User: What surface does the binder cover? The target is an ATP-dependent RNA helicase PRP5/DDX46/KHDC4 KH domain-containing protein, possibly just one domain of it, and the binder is a 90-residue minibinder.

Target sequence: MGEHYEGELEINDFPLNARWKVTHKETLGPISEWTGAAITTRGQFFPSGKVPGPGDRKLYLFIQGPTEQSVNRAKAELKRVLEDITNPN

Starting binder: NPGASRRETFRLTRRHMRELRRLLREEAEGFDLDDEDKRHFLAVIRKLVRQFRRSGRVTVVQDDFRRLPEQYRNLAFSNTVEMVEQLLAQ

Predicted starting complex, target first:
Amino acid sequence: MGEHYEGELEINDFPLNARWKVTHKETLGPISEWTGAAITTRGQFFPSGKVPGPGDRKLYLFIQGPTEQSVNRAKAELKRVLEDITNPN
Amino acid sequence: NPGASRRETFRLTRRHMRELRRLLREEAEGFDLDDEDKRHFLAVIRKLVRQFRRSGRVTVVQDDFRRLPEQYRNLAFSNTVEMVEQLLAQ
Repeated sequence: MGEHYEGELEINDFPLNARWKVTHKETLGPISEWTGAAITTRGQFFPSGKVPGPGDRKLYLFIQGPTEQSVNRAKAELKRVLEDITNPN
Repeated sequence: NPGASRRETFRLTRRHMRELRRLLREEAEGFDLDDEDKRHFLAVIRKLVRQFRRSGRVTVVQDDFRRLPEQYRNLAFSNTVEMVEQLLAQ
């Protein structure tokens, strides 16, 4: 009955403006409400050429939802937002 | 790297500092923060402005963000460093 399904979306390698937008409540709130998934930020940003140390992870979004579809819909919408910012045509 | 708080020091122009302040205030509104946590974030921004006014330099200190919710602590630090780096590269 709770959040049973999980997904992750790495965002570390997107430009700052894209990462910035997908971590803000104006973006995350509607996606979370529409899909039923909870979205939180995890990991740390590593610039190009830097690798995470032991126990560390590159920046990602952690997605939890009551169904696989909920998680998949949230991941797809987040990808769309990132792509729209990165490739605005 | 023995677990010490990370810190980065940068020399900025007045234009850089004005834009950095604008971006960080926008970030404070964009994160899902209650009023107390937002006030804390704004206090960190004021610290950077004071440093700049005194010396033309800012030191971004990882531990200054420790009072933010866990999901934002590292993110706020890294975003601030990267914002400064991008402004300096212009």

Expert: It covers a helical patch bearing the target's L16, R19, W20 and T23, the neighbouring H24 and K25, strand residue T41, and loop residues Q44, F45 and L59. The binder meets this surface with helix 1, the loop after it, and helix 3. All structures and outcomes here are computed predictions, not experimental measurements.

User: Each round mutates the baseline, the best binder so far. What happens with Y72S and N74S in helix 3?

Expert: The modelled interface deteriorates sharply. Position 72 loses its faint contact with the target's T23, and S74 only grazes the target's Q44, which the asparagine rested against. Serine may be too short at either position, so the starting design remains the baseline.

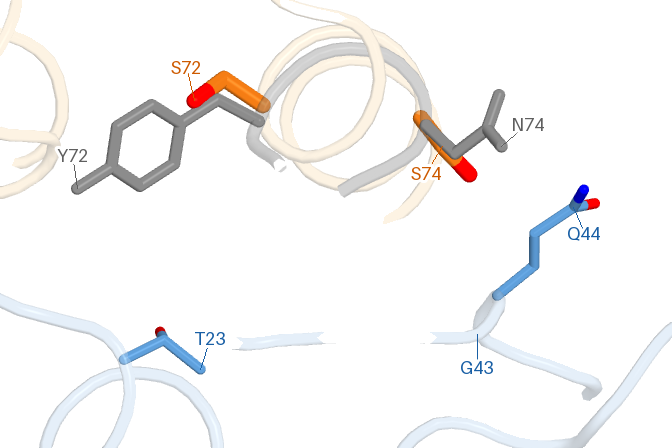
N74S and Y72S near the target's T23, G43 and Q44, with old side chains gray, new ones orange and target residues blue. Dashes in these pictures mark polar contacts in a single prediction; the discussion ignores those that don't recur across predictions.

User: What about Q71W and N79Q, also in helix 3?

Expert: This pair ranks far lower, and the binder cannot be placed reliably. Q71 hydrogen-bonded to the backbone of the target's T41, while N79 brushed the target's L16 and W20. A bulky tryptophan might disrupt that bond, but there is no dependable structure to show it.

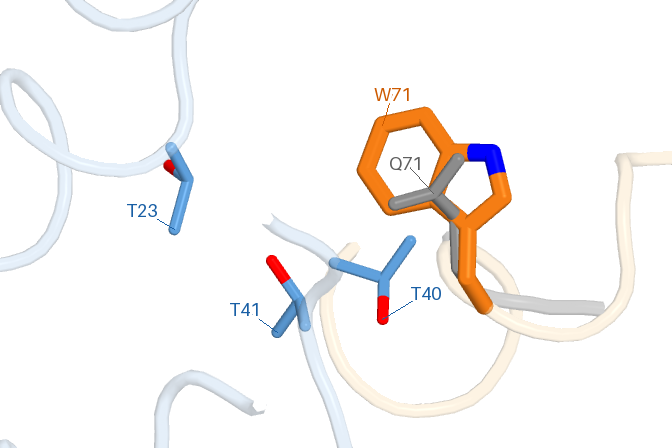
Q71W laid onto the earlier design's pose, beside the target's T23, T40 and T41.

User: How do E29R and G30A in helix 1 fare with Y72R?

Expert: They rank much lower, with no trustworthy binding arrangement. Previously, G30 shared a backbone hydrogen bond with the target's K25, E29 grazed that lysine, and Y72 grazed the target's T23. An arginine near K25 could be repelled, though any of the three mutations might contribute.

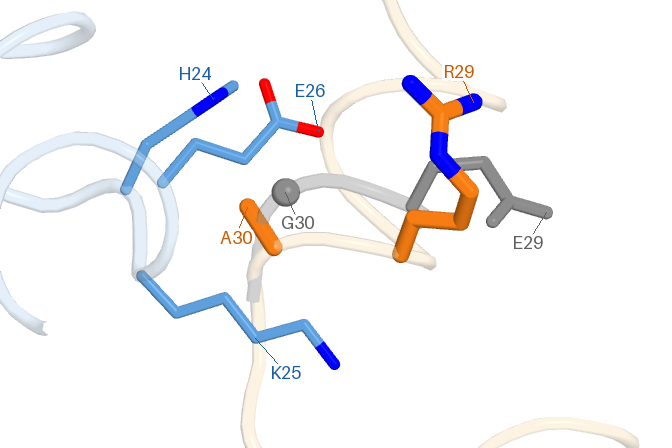
G30A and E29R beside the target's H24, K25 and E26.

User: And L75F with E82F, in helix 3?

Expert: The modelled interface deteriorates badly, leaving the binder's placement uncertain. L75 nestled against the target's T23 and L59. E82 lay against the target's L16 and F45 and formed a salt bridge with its R19. Phenylalanine cannot supply that charge and may be too large at 75.

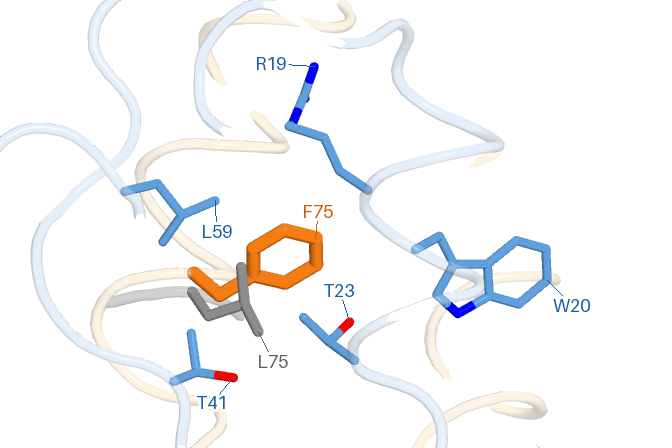
L75F among the target's R19, W20, T23, T41 and L59.

User: What do F31M and D32E in the loop do alongside N74D?

Expert: The design ranks far lower and has no convincing pose. F31 leaned on the target's H24, D32 brushed its K25, and N74 met its Q44. Losing the ring or adding a charge at 74 could matter, but the old contacts cannot settle which.

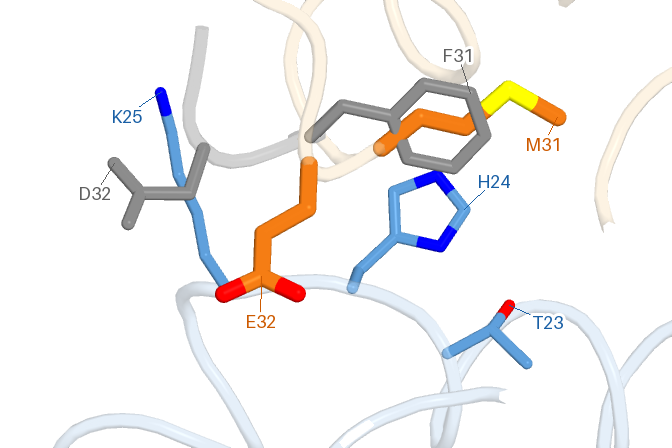
F31M and D32E near the target's T23, H24 and K25.

User: Suppose E82F is paired with E29Y.

Expert: The modelled interface deteriorates greatly. F82 keeps the target's L16 but loses F45 and the R19 salt bridge, a plausible cost. Y29 grazes the target's K25, as the glutamate did. Elsewhere, the binder's K38 approaches that like-charged lysine, while L75 and Q86 lose the target's T23 and L16, respectively.

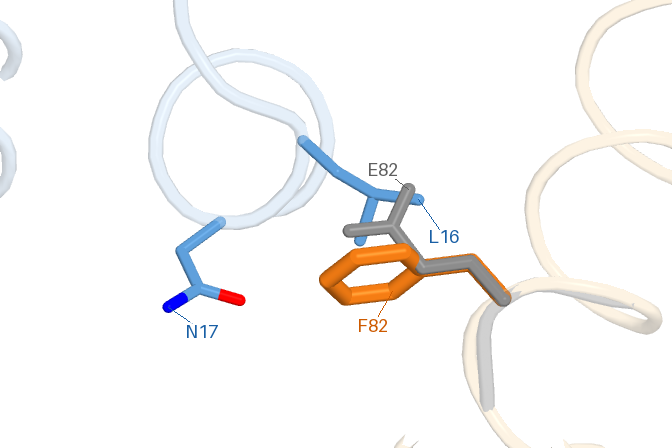
E82F near the target's L16 and N17, with the old binder laid onto the new pose.

User: How about Q71N and Y72Q?

Expert: That ranks lower, so the baseline is still the starting design. N71 gives up the hydrogen bond to the backbone of the target's T41, and Q72 has no lasting target contact. Asparagine retains the amide but is one carbon shorter, suggesting that reach matters at 71.

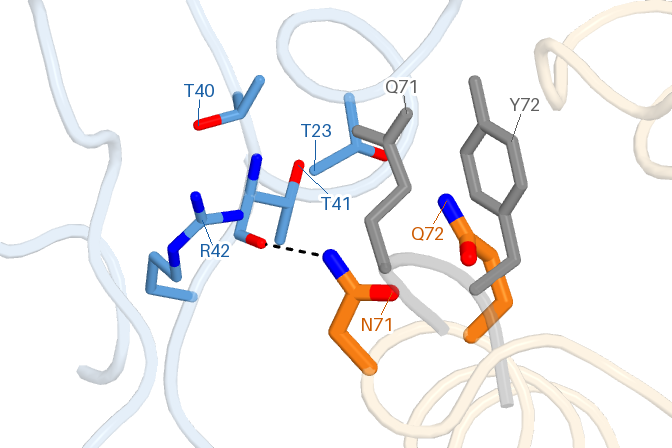
Q71N and Y72Q with the target's T23, T40, T41 and R42.

User: What comes of G30A with F31W?

Expert: The modelled interface improves, and this becomes the baseline. A30 keeps the backbone bond to the target's K25 and adds contact with its H24. W31 still leans on H24 and also hydrogen-bonds to the target's T23, which phenylalanine, lacking a ring NH, cannot do through its side chain. The binder's E29 gains a backbone hydrogen bond with K25 too. Both mutations plausibly help.

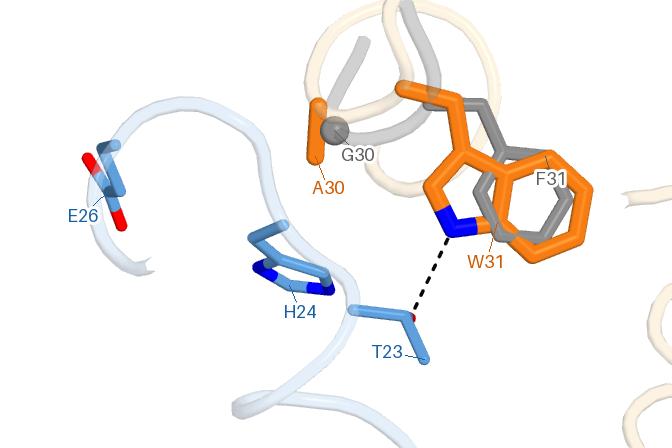
F31W and G30A beside the target's T23, H24 and E26.

User: Next, R25Q and E27L in helix 1, with N79F?

Expert: These rank higher, and all three are carried forward. Where asparagine made only glancing contacts, F79 lies against the target's L16, R19 and W20. L27 retains contact with W20, though without the glutamate's hydrogen bond, and the binder's E26 loses its hold there. Position 25 has no steady contact before or after. Better nonpolar coverage around W20 is the likely explanation.

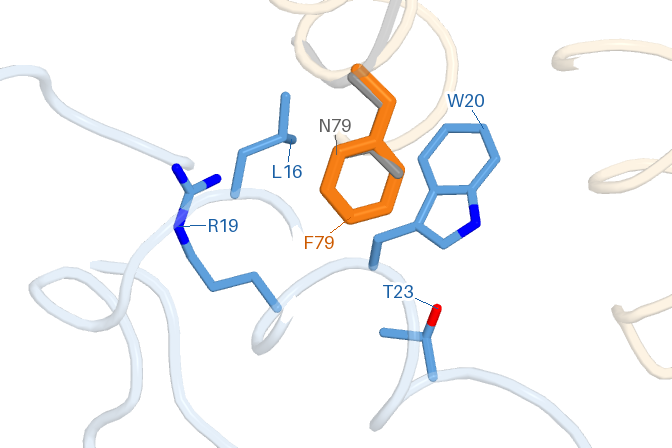
N79F with the target's L16, R19, W20 and T23.

User: What about V44A in helix 2 and M83I in helix 3?

Expert: The modelled interface improves, making this the new baseline. Position 44 stays clear of the target. I83 keeps methionine's contact with the target's W20 but drops L16, while the binder's N74 gains a hydrogen bond to the backbone of the target's G43. A subtle shift in helix packing is possible, but the contacts do not fully explain the gain.

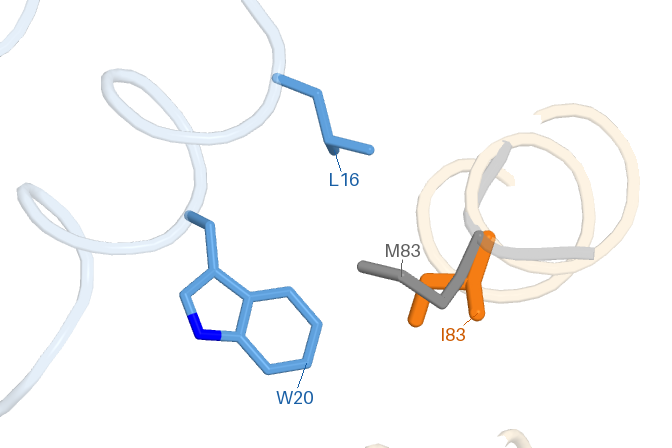
M83I near the target's L16 and W20.

User: How do N74Q and E82R compare?

Expert: They rank lower. Q74 still meets the target's Q44 but loses the bond to G43. R82 keeps the target's L16 and F45, yet places a positive charge beside its R19, where there was a salt bridge. Both mutations appear to preserve packing while spoiling a polar match.

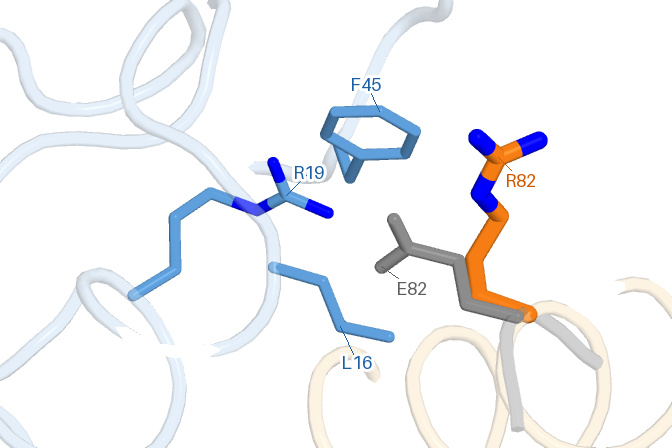
E82R with the target's L16, R19 and F45.

User: And L27F with W31Q?

Expert: The modelled interface deteriorates severely, and no reliable pose emerges. In the baseline, L27 rests on the target's W20, and W31 both contacts and hydrogen-bonds to its T23. Glutamine can donate a hydrogen bond but lacks the broad ring, while phenylalanine may fit poorly at 27.

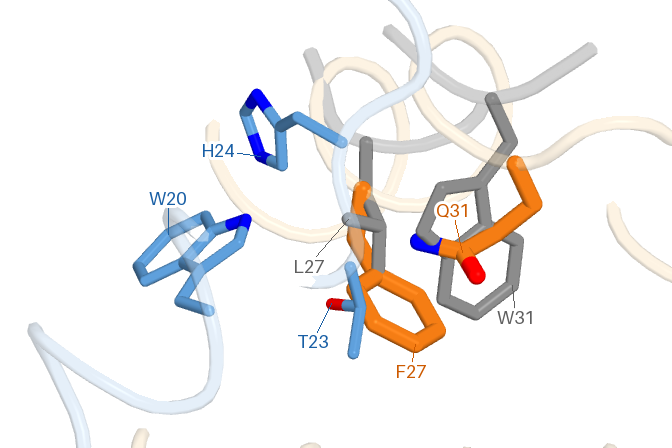
W31Q and L27F near the target's W20, T23 and H24.

User: What happens with E26R, E29K and F79G in the binder?

Expert: The ranking falls far lower. G79 loses the target's L16, R19 and W20, probably leaving a gap. R26 loses a faint W20 contact, and K29 no longer bonds with the target's K25. The binder's Q71 also loses its bond to the target's T41. A new hydrogen bond from the binder's R6 to the target's Q44 apparently cannot compensate.

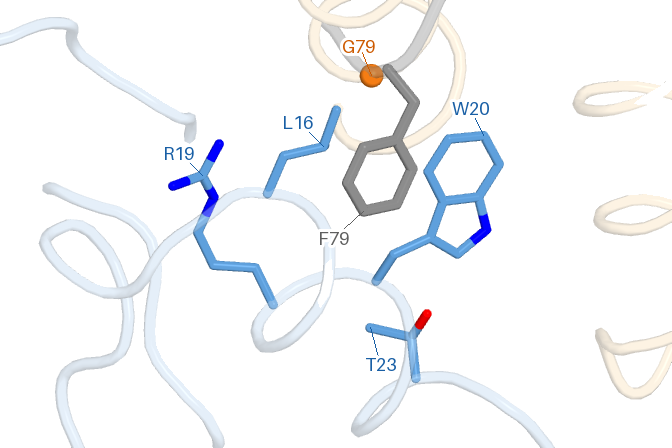
F79G with the target's L16, R19, W20 and T23.

User: Consider A30N and Q71P.

Expert: This variant ranks lower. N30 keeps the target's H24 and K25 and adds a bond to the backbone of the target's E26. P71 touches the target's T41 and R42 but loses T40 and the T41 hydrogen bond. The binder's L23 and E26 gain contacts, while W31 and N74 lose hydrogen bonds and L75 leaves the target's T23. Proline may distort helix 3, outweighing the additions.

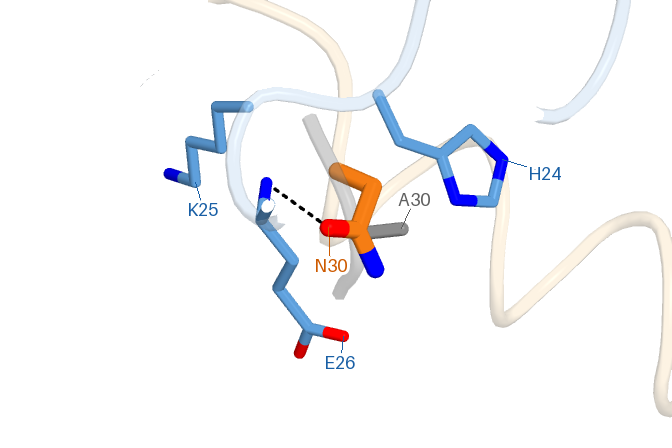
A30N beside the target's H24, K25 and E26.

User: What about L27V, L75Y and E82M?

Expert: The modelled interface deteriorates drastically, with no credible placement. L27 covered the target's W20, L75 fitted among its T23, T41 and L59, and E82 paired with its R19. Valine is shorter, tyrosine bulkier and methionine uncharged, so each could be responsible.

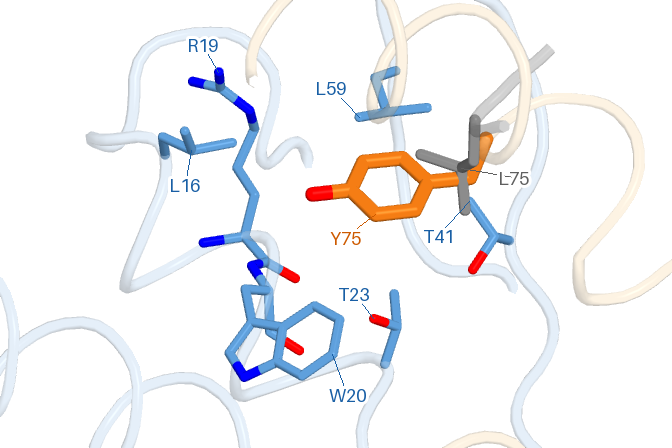
L75Y among the target's L16, R19, W20, T23, T41 and L59.

User: How does L27W with F79Y fare?

Expert: It ranks much lower, and its pose is unresolved. Both original residues touched the target's W20, with F79 also reaching L16 and R19. A larger ring at 27 or an added hydroxyl at 79 might crowd this shared patch.

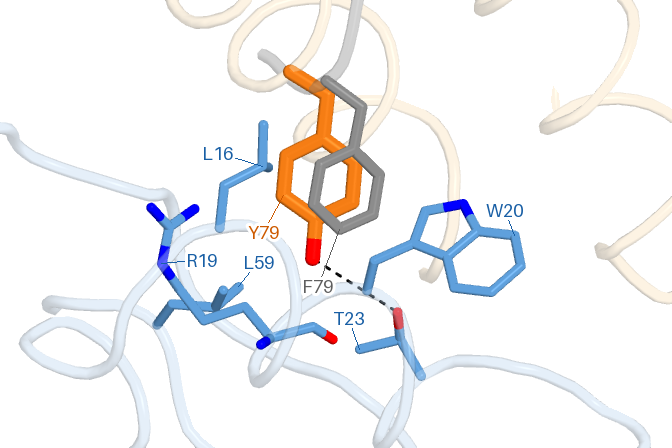
F79Y with the target's L16, R19, W20, T23 and L59.

User: And A30G with L75N?

Expert: The modelled interface deteriorates heavily. G30 keeps its backbone bond to the target's K25 but loses H24. N75 merely skims the target's T41, G43, Q44, F45 and L59, suggesting that a polar amide replaces leucine's snug fit poorly. The binder's L23 gains the target's W20, but W31 lets go of the target's T23, and Q71 loses its bond to T41.

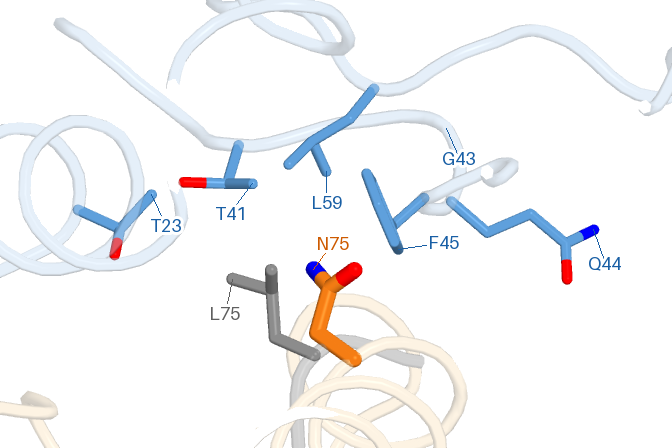
L75N with the target's T23, T41, G43, Q44, F45 and L59.

User: What follows from A30D, W31F and Q86Y?

Expert: A far lower ranking, without a dependable pose. A30 sat against the target's H24 and K25, W31 bonded to its T23, and Q86, in helix 3, grazed its L16. Phenylalanine removes the hydrogen-bond donor, but the starting design docked with F31, so the other mutations may well contribute.

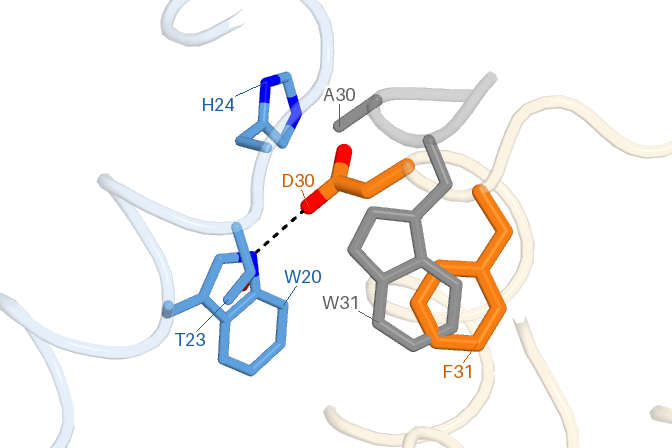
A30D and W31F near the target's W20, T23 and H24.

User: What about L27F with E29F?

Expert: The pair ranks far lower, and the baseline stands. F27 still meets the target's W20, but F29 loses the backbone hydrogen bond with its K25. The binder's E26 gains W20, while I83 loses it and Q71 loses the target's T40. The added bulk may shift how the helices sit.

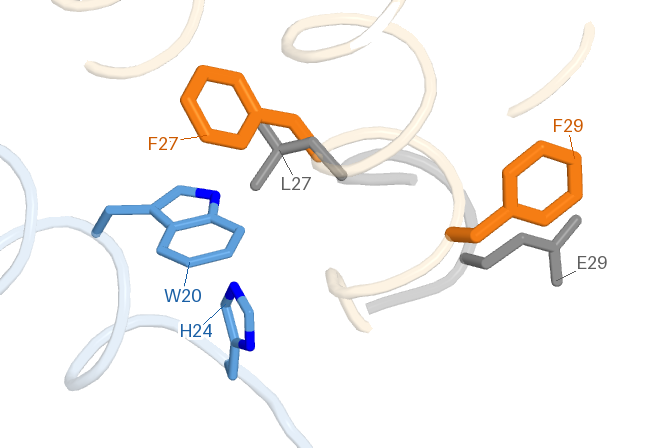
L27F and E29F near the target's W20 and H24.

User: Which design is best overall?

Expert: The one carrying R25Q, E27L, G30A, F31W, V44A, N79F and M83I. It ranks far higher than the start, and its interface is predicted with confidence.

Final binder: NPGASRRETFRLTRRHMRELRRLLQELAEAWDLDDEDKRHFLAAIRKLVRQFRRSGRVTVVQDDFRRLPEQYRNLAFSFTVEIVEQLLAQ

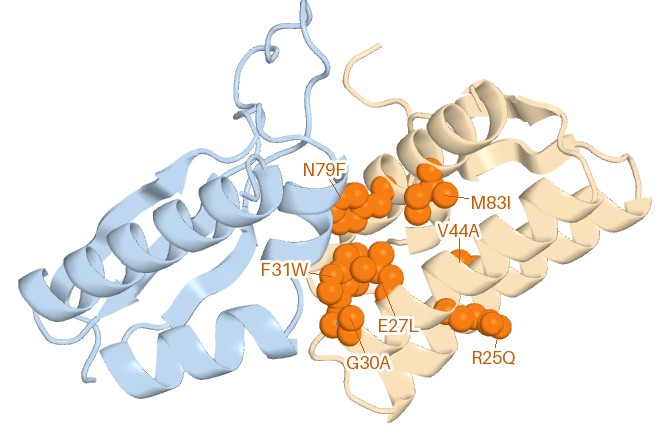
The final complex, with the target pale blue, the binder pale orange and side chains that differ from the start as orange spheres.

User: So what does this target want from a binder?

Expert: The predictions favor nonpolar side chains of well-matched size around the target's L16 and W20: leucine at binder position 27, phenylalanine at 79 and isoleucine at 83. They also favor leucine at 75, among the target's T23, T41 and L59, and retain serine at 78 against its F45. Along the target's T23 to K25, they favor a small alanine at 30 and a hydrogen-bonding tryptophan at 31, with E29 retained.

The favored polar partners are glutamine at 71 for the target's T41 backbone, asparagine at 74 for its G43 backbone, and glutamate at 82 for its R19.

Because mutations always came in groups, individual preferences remain inferences. With that caveat, the predictions argue against aromatic rings at 27 or 75, a polar residue at 75, glycine or tyrosine at 79, changing the reach of 71 or 74, replacing E29, and removing or reversing the negative charge at 82.